User: A methionine on one of the target's helices, with a charged arginine right beside it, marks the site I want to understand. The target is a DUF1508 domain-containing protein from Pseudomonadaceae, and the binder is a nanobody.

Target sequence: MSGWFELKKSSSGTWRVRLKTAEATLLDKGQFDDRAAAEASIALFRENCVHPERYVRRIDSSGKNYFKLRSANRDIITKSHLYDSEPTLDKAIETIMRVGTTQLIKEA

Starting nanobody: EVQLVESGGGLVQAGGSLGLSCSASGLTISDYFLGWYRQAPGKQREFVARIFPDGTIIYADTVKGRFTISRDNAKNTVYLQMNSLKPEDTAVYYCSSFRIRHRLYWGQGTLVTVSS

In silico complex, binder last:
């Protein structure tokens, strides 16, 4: 399984970052002011996604599963998509741990 | 009781090689995500390498091409071969194991010192 980051500049001039595999988008984070900020966000994600203790599982008010990824200092790096079940959230975390350090960046 | 015990650390000259091992007891390593992390003085613990239950391997970019993780499921042991060592590789190296939703286990660490 391989993954890549996708960088995209919107018509408004802000930048968006996605983490993708052939099967799924695992991360979707937007509204960076410039490309450098988007790339810094990728670097921060790569550093943290390999630490299993930095994933904090949560259930939202509708009963959907998600995680927050935290830094070593407990700052929130990102929140995941909503998932219908614990097993689907767990699979997403495993996939992120496999592909989240990818050095591949594609511009959309 | 789960225990992870690292060994093989020591002093080595820059450009040299060193092999680390991590013996596990109280768990069967073939079921676990197995990893190596390291922590230099005054820095946060950083990821080095992981081998997944299905045998997939990932490395930190800083060690790709120089370090090799492997395992021997029969000996319940995970290894880290470190080649082309640099002074910036100096750190305490920790073995780790986990499964999703299960406790993360750590060894006590083994010190690797790379001198110029």
């Amino acid at each position: 399984m391989s993954g890549w980051f996708e960088l995209k500049k919107s018509s408004s001039g802000t930048w968006r970052v996605r983490l993708k595999t052939a099967e799924a988008t695992l991360l979707d984070k937007g509204q960076f002011d410039d490309r450098a900020a988007a790339e810094a966000s990728i670097a921060l994600f790569r550093e943290n996604c390999v630490h299993p203790e930095r994933y904090v599982r949560r259930i939202d008010s509708s009963g959907k599963n998600y995680f927050k990824l935290r830094s070593a200092n407990r700052d929130i790096i990102t929140k995941s998509h909503l998932y219908d079940s614990e097993p689907t959230l767990d699979k997403a975390i495993e996939t992120i741990m496999r592909v989240g350090t990818t050095q591949l960046i594609k511009e959309a | 009781e789960v225990q992870l015990v690292e060994s093989g650390g020591g002093l080595v000259q820059a450009g040299g090689s060193l092999g680390l091992s991590c013996s596990a007891s109280g768990l069967t390593i073939s079921d676990y995500f197995l990893g190596w992390y390291r922590q230099a003085p005054g820095k946060q613990r950083e990821f080095v390498a992981r081998i997944f239950p299905d045998g997939t391997i990932i490395y930190a970019d800083t060690v790709k091409g120089r370090f090799t993780i492997s395992r021997d499921n029969a000996k319940n042991t995970v290894y880290l071969q470190m080649n082309s060592l640099k002074p910036e590789d100096t750190a305490v190296y920790y073995c780790s194991s986990f499964r999703i939703r299960h406790r993360l286990y750590w060894g006590q660490g083994t010190l690797v010192t790379v001198s110029s």

How do the two meet?

Reply: Every structure and outcome here is a computed prediction, with no experiment behind it. Numbering runs sequentially along each chain, without an antibody scheme.

That methionine is target Met97, touched by binder Phe52 and Phe98. Its neighbour Arg98 meets Phe52, Asp54 and Thr56 of the binder's CDR2. CDR3 reaches target Pro52 and the acidic Glu53, Glu86 and Asp90, while framework residues Tyr37 and Phe47 meet the target loop around Val50. Each step is compared with the parent, the best design up to that point.

User: What happens with Ile58Gln in CDR2 and Ile100Arg in CDR3?

Reply: The pair is predicted to be strongly deleterious. Gln58 hydrogen-bonds to the backbone of target Met97, which isoleucine only grazed. Arg100 keeps the contact with target Asp90 and adds a salt bridge to Glu94. However, binder Phe52 and Phe98 both lose Met97, and Leu104 loses target Pro52. The new polar bonds may come at the expense of nonpolar packing, though neither change can be blamed individually.

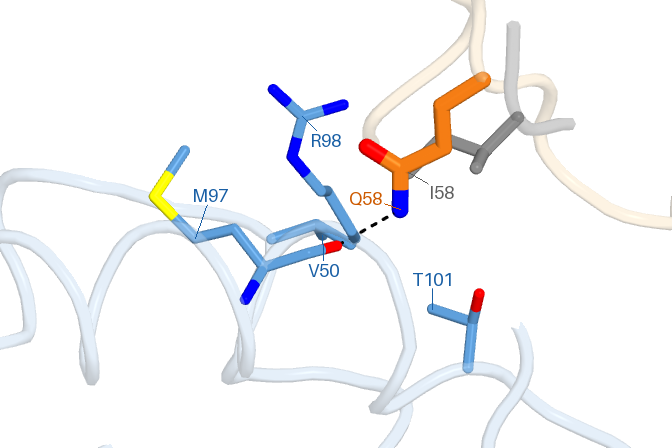
Ile58Gln beside target Val50, Met97, Arg98 and Thr101, with the old side chain gray, the new one orange and target residues blue. Each close-up shows one of several predicted models, with close polar atoms joined by dashes; only those that persist from model to model count as bonds in the text.

User: What about Phe33Asn in CDR1 with Arg101Tyr in CDR3?

Reply: This step falls far below the parent in silico. In the parent, Phe33 rests against target Glu94, and Arg101 forms a salt bridge with Asp90 while touching Glu86 and Arg57. The variant cannot be placed reliably on the target, so there are no new contacts to interpret.

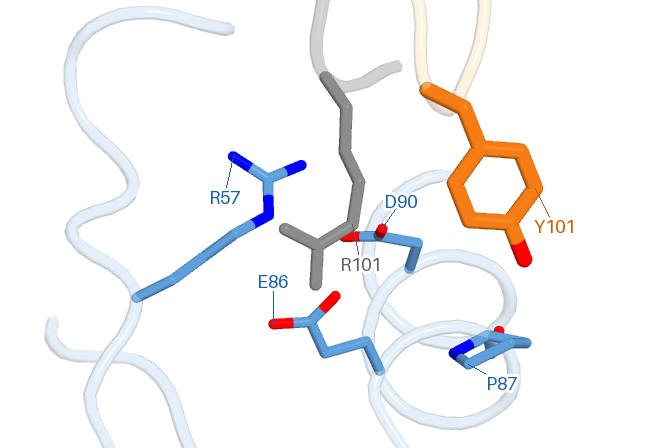
Arg101Tyr with target Arg57, Glu86, Pro87 and Asp90.

User: And Phe52Asp, in CDR2?

Reply: The calculation heavily disfavors it. The phenyl ring lay against target Met97 and Arg98, and with aspartate no dependable arrangement emerges. An acid might seem a natural partner for Arg98, but it probably cannot replace a broad nonpolar surface against methionine.

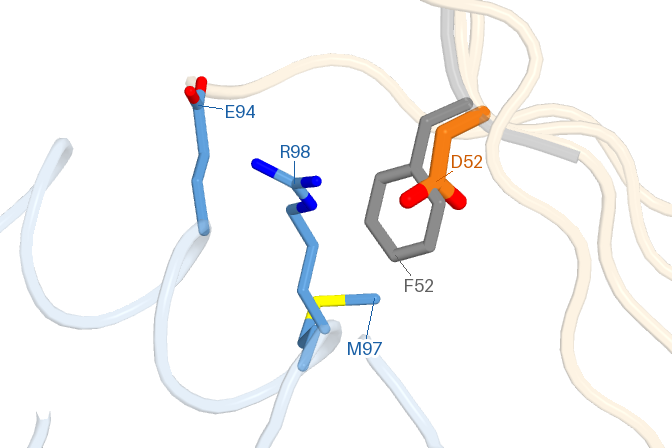
Phe52Asp with target Glu94, Met97 and Arg98.

User: How does Phe33Asn do alongside Phe52Gln?

Reply: It underperforms badly in silico. Asn33 only brushes target Glu94, and Gln52 leaves Met97 and hardly reaches Arg98. Binder Arg50 gains a hydrogen bond to the Met97 backbone, while Thr56 and Ile58 settle against Arg98, with Thr56 losing its hydrogen bond. These adjustments apparently cannot make up for removing both rings.

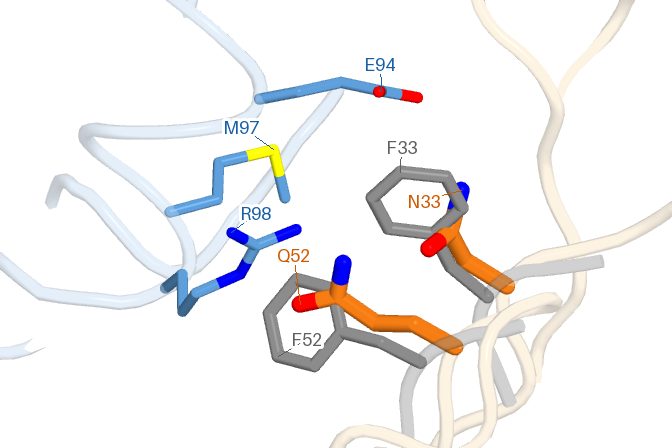
Phe52Gln and Phe33Asn with target Glu94, Met97 and Arg98.

User: What does Leu104Arg do in CDR3?

Reply: It is predicted to be highly deleterious. Leucine sat against target Pro52 and Glu53, and the arginine variant yields no trustworthy complex. Although Glu53 offers an opposite charge, a long, charged side chain may be a poor fit beside the nonpolar proline ring.

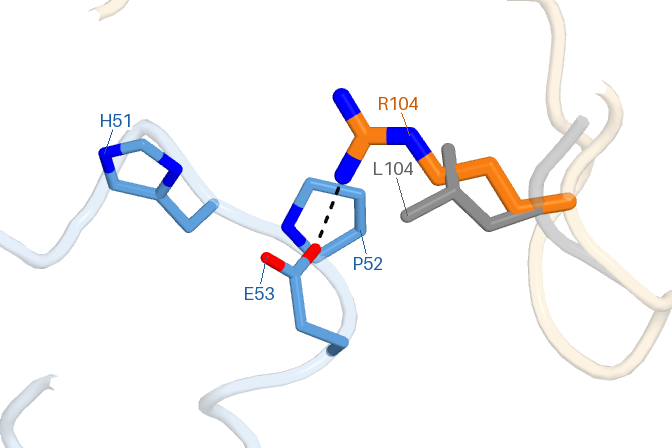
Leu104Arg with target His51, Pro52 and Glu53.

User: And Arg101Tyr by itself?

Reply: That is strongly disfavored by the calculation. Tyrosine hydrogen-bonds to target Glu86 and still touches Asp90, but the salt bridge is gone, and binder Asp61 loses contact with target Gln103. Arginine's positive charge seems to be worth having among these acids, even with target Arg57 close by.

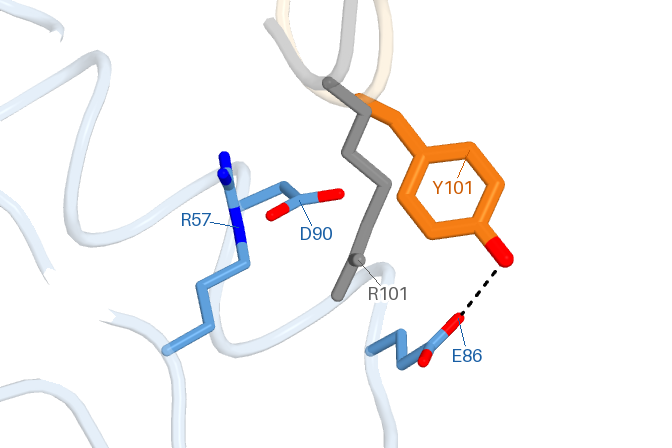
Arg101Tyr with target Arg57, Glu86 and Asp90.

User: What comes of Thr56Ala in CDR2 with Leu104Val?

Reply: Together they outperform the parent in silico, and both are carried forward. Ala56 gives up threonine's hydrogen bond to target Arg98, keeping only a faint contact. Val104 stays against target Pro52 but no longer reaches Glu53. These losses do not explain the gain, and either change could be responsible.

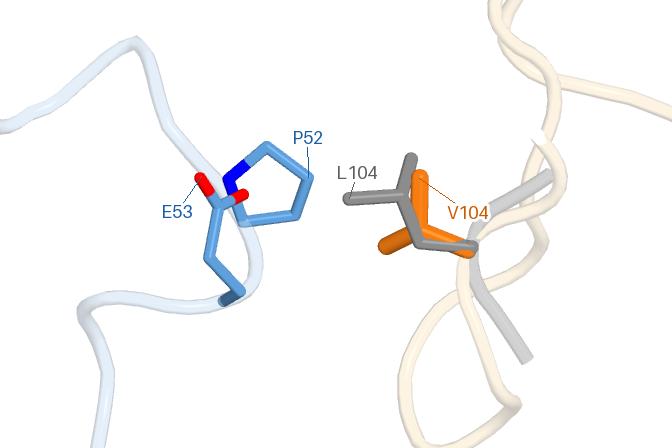
Leu104Val with target Pro52 and Glu53.

User: On that parent, what about Ile100Met?

Reply: The change is predicted to be beneficial and joins the parent. Isoleucine touched only target Asp90, whereas methionine also reaches Ile93 and Glu94. Its longer, unbranched side chain can lie along the helix, plausibly covering nonpolar Ile93 and the carbon portions of the two acids.

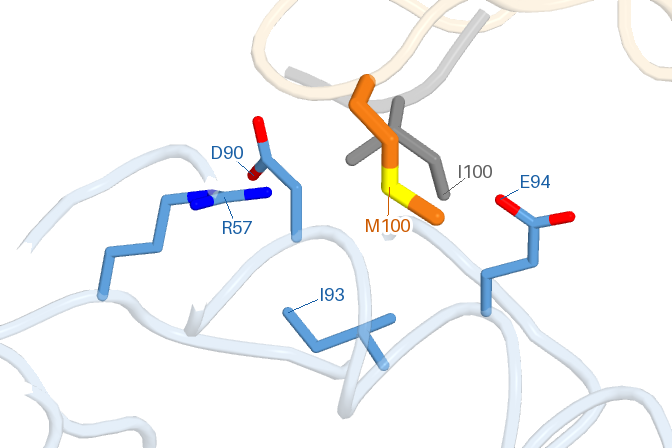
Ile100Met with target Arg57, Asp90, Ile93 and Glu94.

User: How do Phe98Leu and Arg101Lys fare, both in CDR3?

Reply: The calculation disfavors them by a wide margin. Leu98 keeps target Pro52 and Met97. In this parent, Arg101 forms salt bridges with both target Glu86 and Asp90, and lysine retains only the one to Glu86. Binder Phe52, which by now also touches target Glu94, loses that contact, while binder Gln44 and Arg50 pick up Ala72 and Met97, respectively. The missing bridge, the smaller side chain at 98, or both could account for the drop.

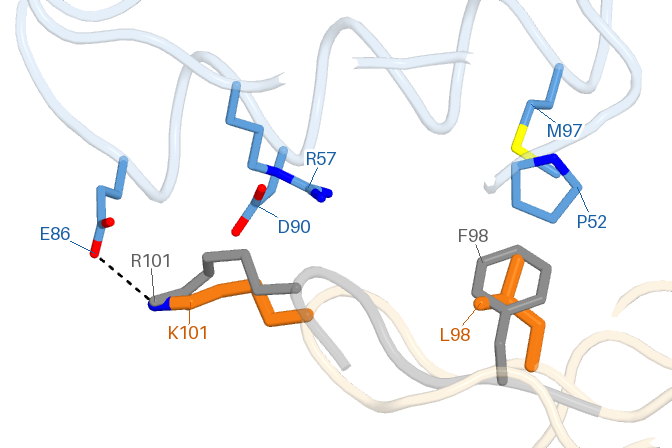
Arg101Lys and Phe98Leu with target Pro52, Arg57, Glu86, Asp90 and Met97.

User: What is the result for Phe52Tyr?

Reply: A large deleterious effect is predicted. Tyrosine still touches target Glu94 and Arg98, and adds a hydrogen bond to the Arg98 backbone, but loses Met97. Satisfying the hydroxyl may draw the ring away from the methionine, echoing the first step, where new polar bonds accompanied lost packing.

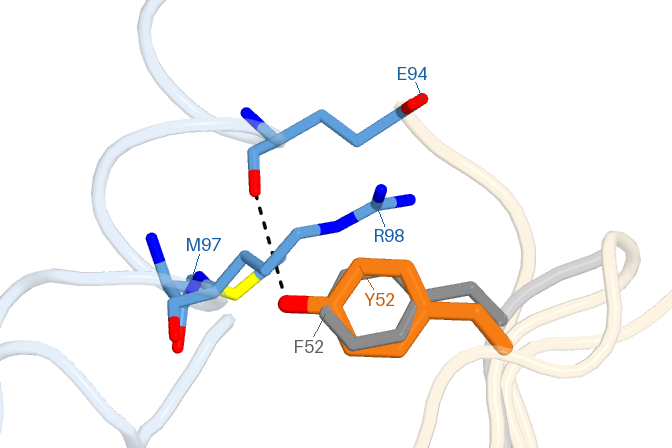
Phe52Tyr with target Glu94, Met97 and Arg98.

User: And Asp54Leu, in CDR2?

Reply: It is predicted to be neutral, so the parent keeps aspartate. Asp54 forms a salt bridge with target Arg98 but also lies near the like charge of Glu94. Leucine makes no lasting contact with the target. Losing an attraction and a repulsion together may roughly cancel.

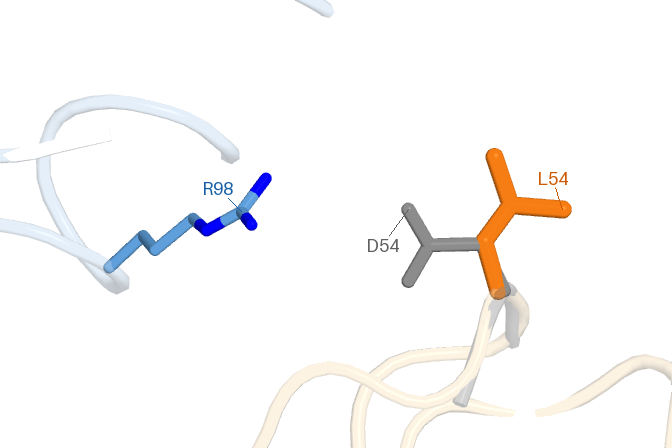
Asp54Leu with target Arg98.

User: What does Met100Phe do?

Reply: It performs about level with the parent in silico, and methionine stays. The ring covers the same target residues, Asp90, Ile93 and Glu94. This suggests that nonpolar reach along the helix matters more than exact shape.

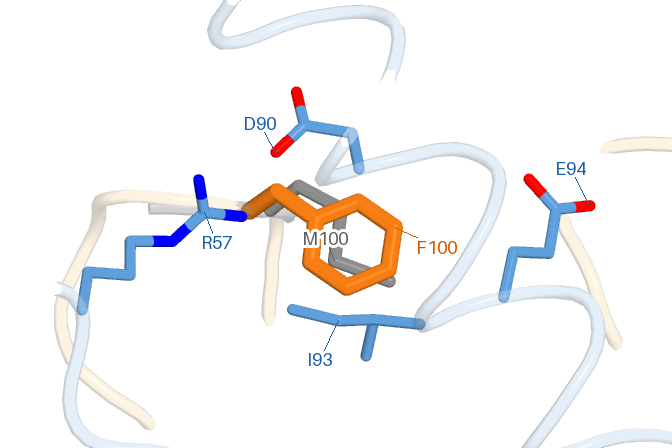
Met100Phe with target Arg57, Asp90, Ile93 and Glu94.

User: What about Phe52Met combined with Phe98Trp?

Reply: The calculation has no real preference, and the parent stands. Met52 holds target Met97 and Arg98, though it loses Glu94, and Trp98 keeps Pro52 and Met97. Binder Arg50 also moves against Met97 and hydrogen-bonds to its backbone. Both replacements are large and mostly nonpolar, which may be why they are tolerated, although one could be offsetting the other.

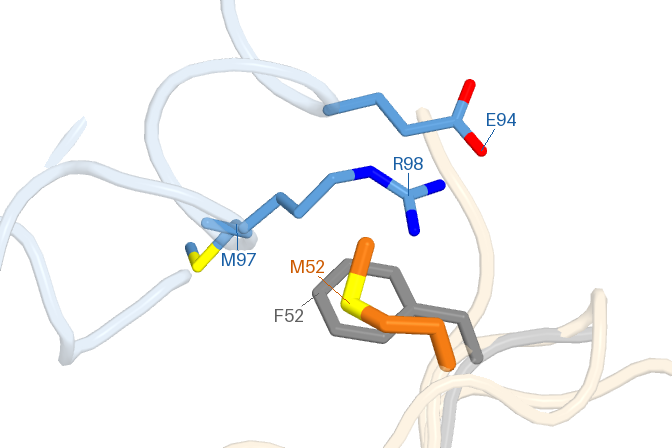
Phe52Met with target Glu94, Met97 and Arg98.

User: How does Arg101Tyr behave in the present parent?

Reply: It underperforms severely in silico, as it did before. Tyrosine touches target Arg57 and Asp90, but the salt bridges to Glu86 and Asp90 both disappear. Relieving the repulsion with Arg57 appears to be poor compensation.

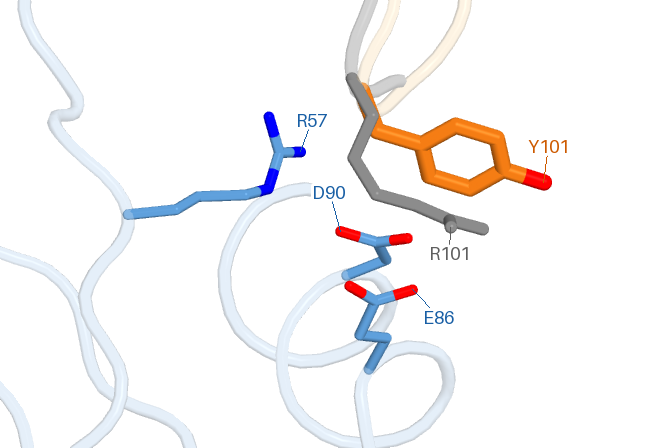
Arg101Tyr with target Arg57, Glu86 and Asp90.

User: And Phe52Val?

Reply: Valine is sharply disfavored by the calculation. It loses target Glu94 and Met97 and only skims Arg98. Being nonpolar is apparently insufficient at this position, where the side chain probably also needs the length to reach Met97.

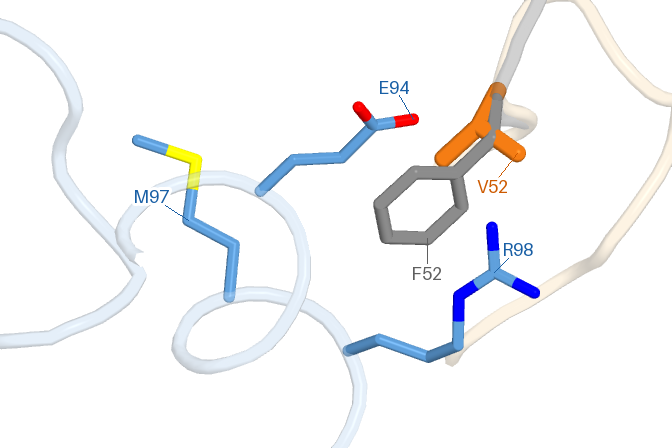
Phe52Val with target Glu94, Met97 and Arg98.

User: What happens with Asp54Ser plus Arg101Lys?

Reply: The combination is predicted to be deleterious, though less so than the other losses. Ser54 has no stable target contact, giving up both the bridge to Arg98 and the repulsion with Glu94. Lys101 touches target Arg57 and Asp90 but bridges only to Glu86. Since leucine at 54 was neutral, lysine is the likelier cause, perhaps because its single amino group spans two acids less readily than arginine's broad guanidinium. Lysine never appears alone, so this remains an inference.

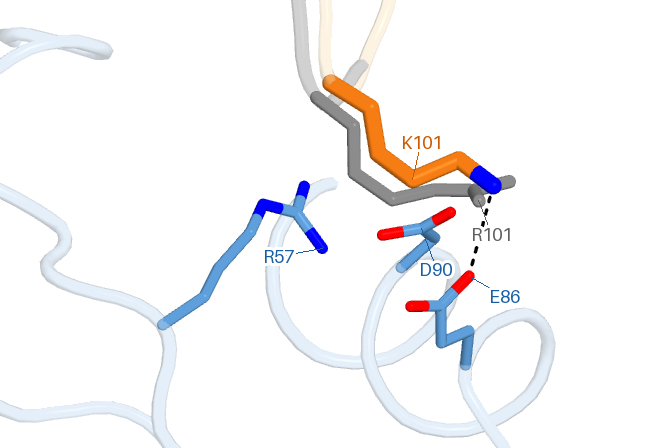
Arg101Lys with target Arg57, Glu86 and Asp90.

User: Which design comes out best overall?

Reply: The one carrying Thr56Ala, Ile100Met and Leu104Val. It outperforms the starting nanobody in silico, and its interface is predicted with confidence.

Final sequence: EVQLVESGGGLVQAGGSLGLSCSASGLTISDYFLGWYRQAPGKQREFVARIFPDGAIIYADTVKGRFTISRDNAKNTVYLQMNSLKPEDTAVYYCSSFRMRHRVYWGQGTLVTVSS

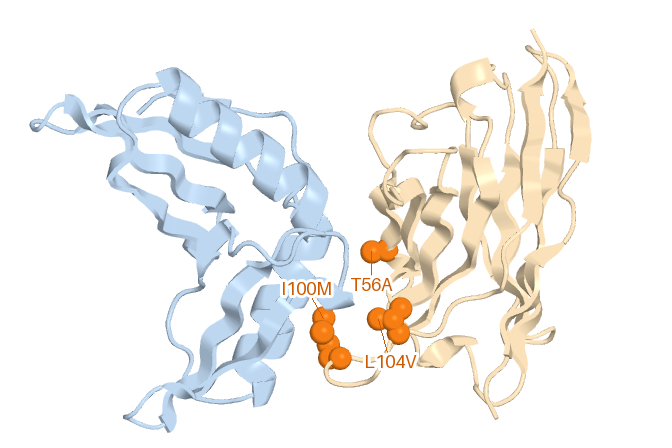
The whole final complex, with the target pale blue, the binder pale orange and side chains that differ from the start as orange spheres.

User: So what does this target want from a binder?

Reply: The predictions favor large nonpolar side chains around target Met97: phenylalanine at binder positions 52 and 98, with methionine and tryptophan tolerated there as a pair. They favor methionine or phenylalanine at binder 100, reaching target Ile93, and arginine at 101, bridging target Glu86 and Asp90. Against target Pro52, a modest nonpolar residue such as valine suits binder 104.

Binder Phe33 stays against target Glu94, although it is never changed alone. Binder Tyr37, Phe47 and Arg50 hold the target's Val50 loop throughout the best design but go untested. The polar bonds from binder 54 and 56 to target Arg98 look dispensable.

The predictions argue against short or polar side chains at binder 52, even tyrosine, against arginine at 104, and against tyrosine or probably lysine at 101. Above all, they disfavor gaining a hydrogen bond or salt bridge at the cost of nonpolar contact with target Met97.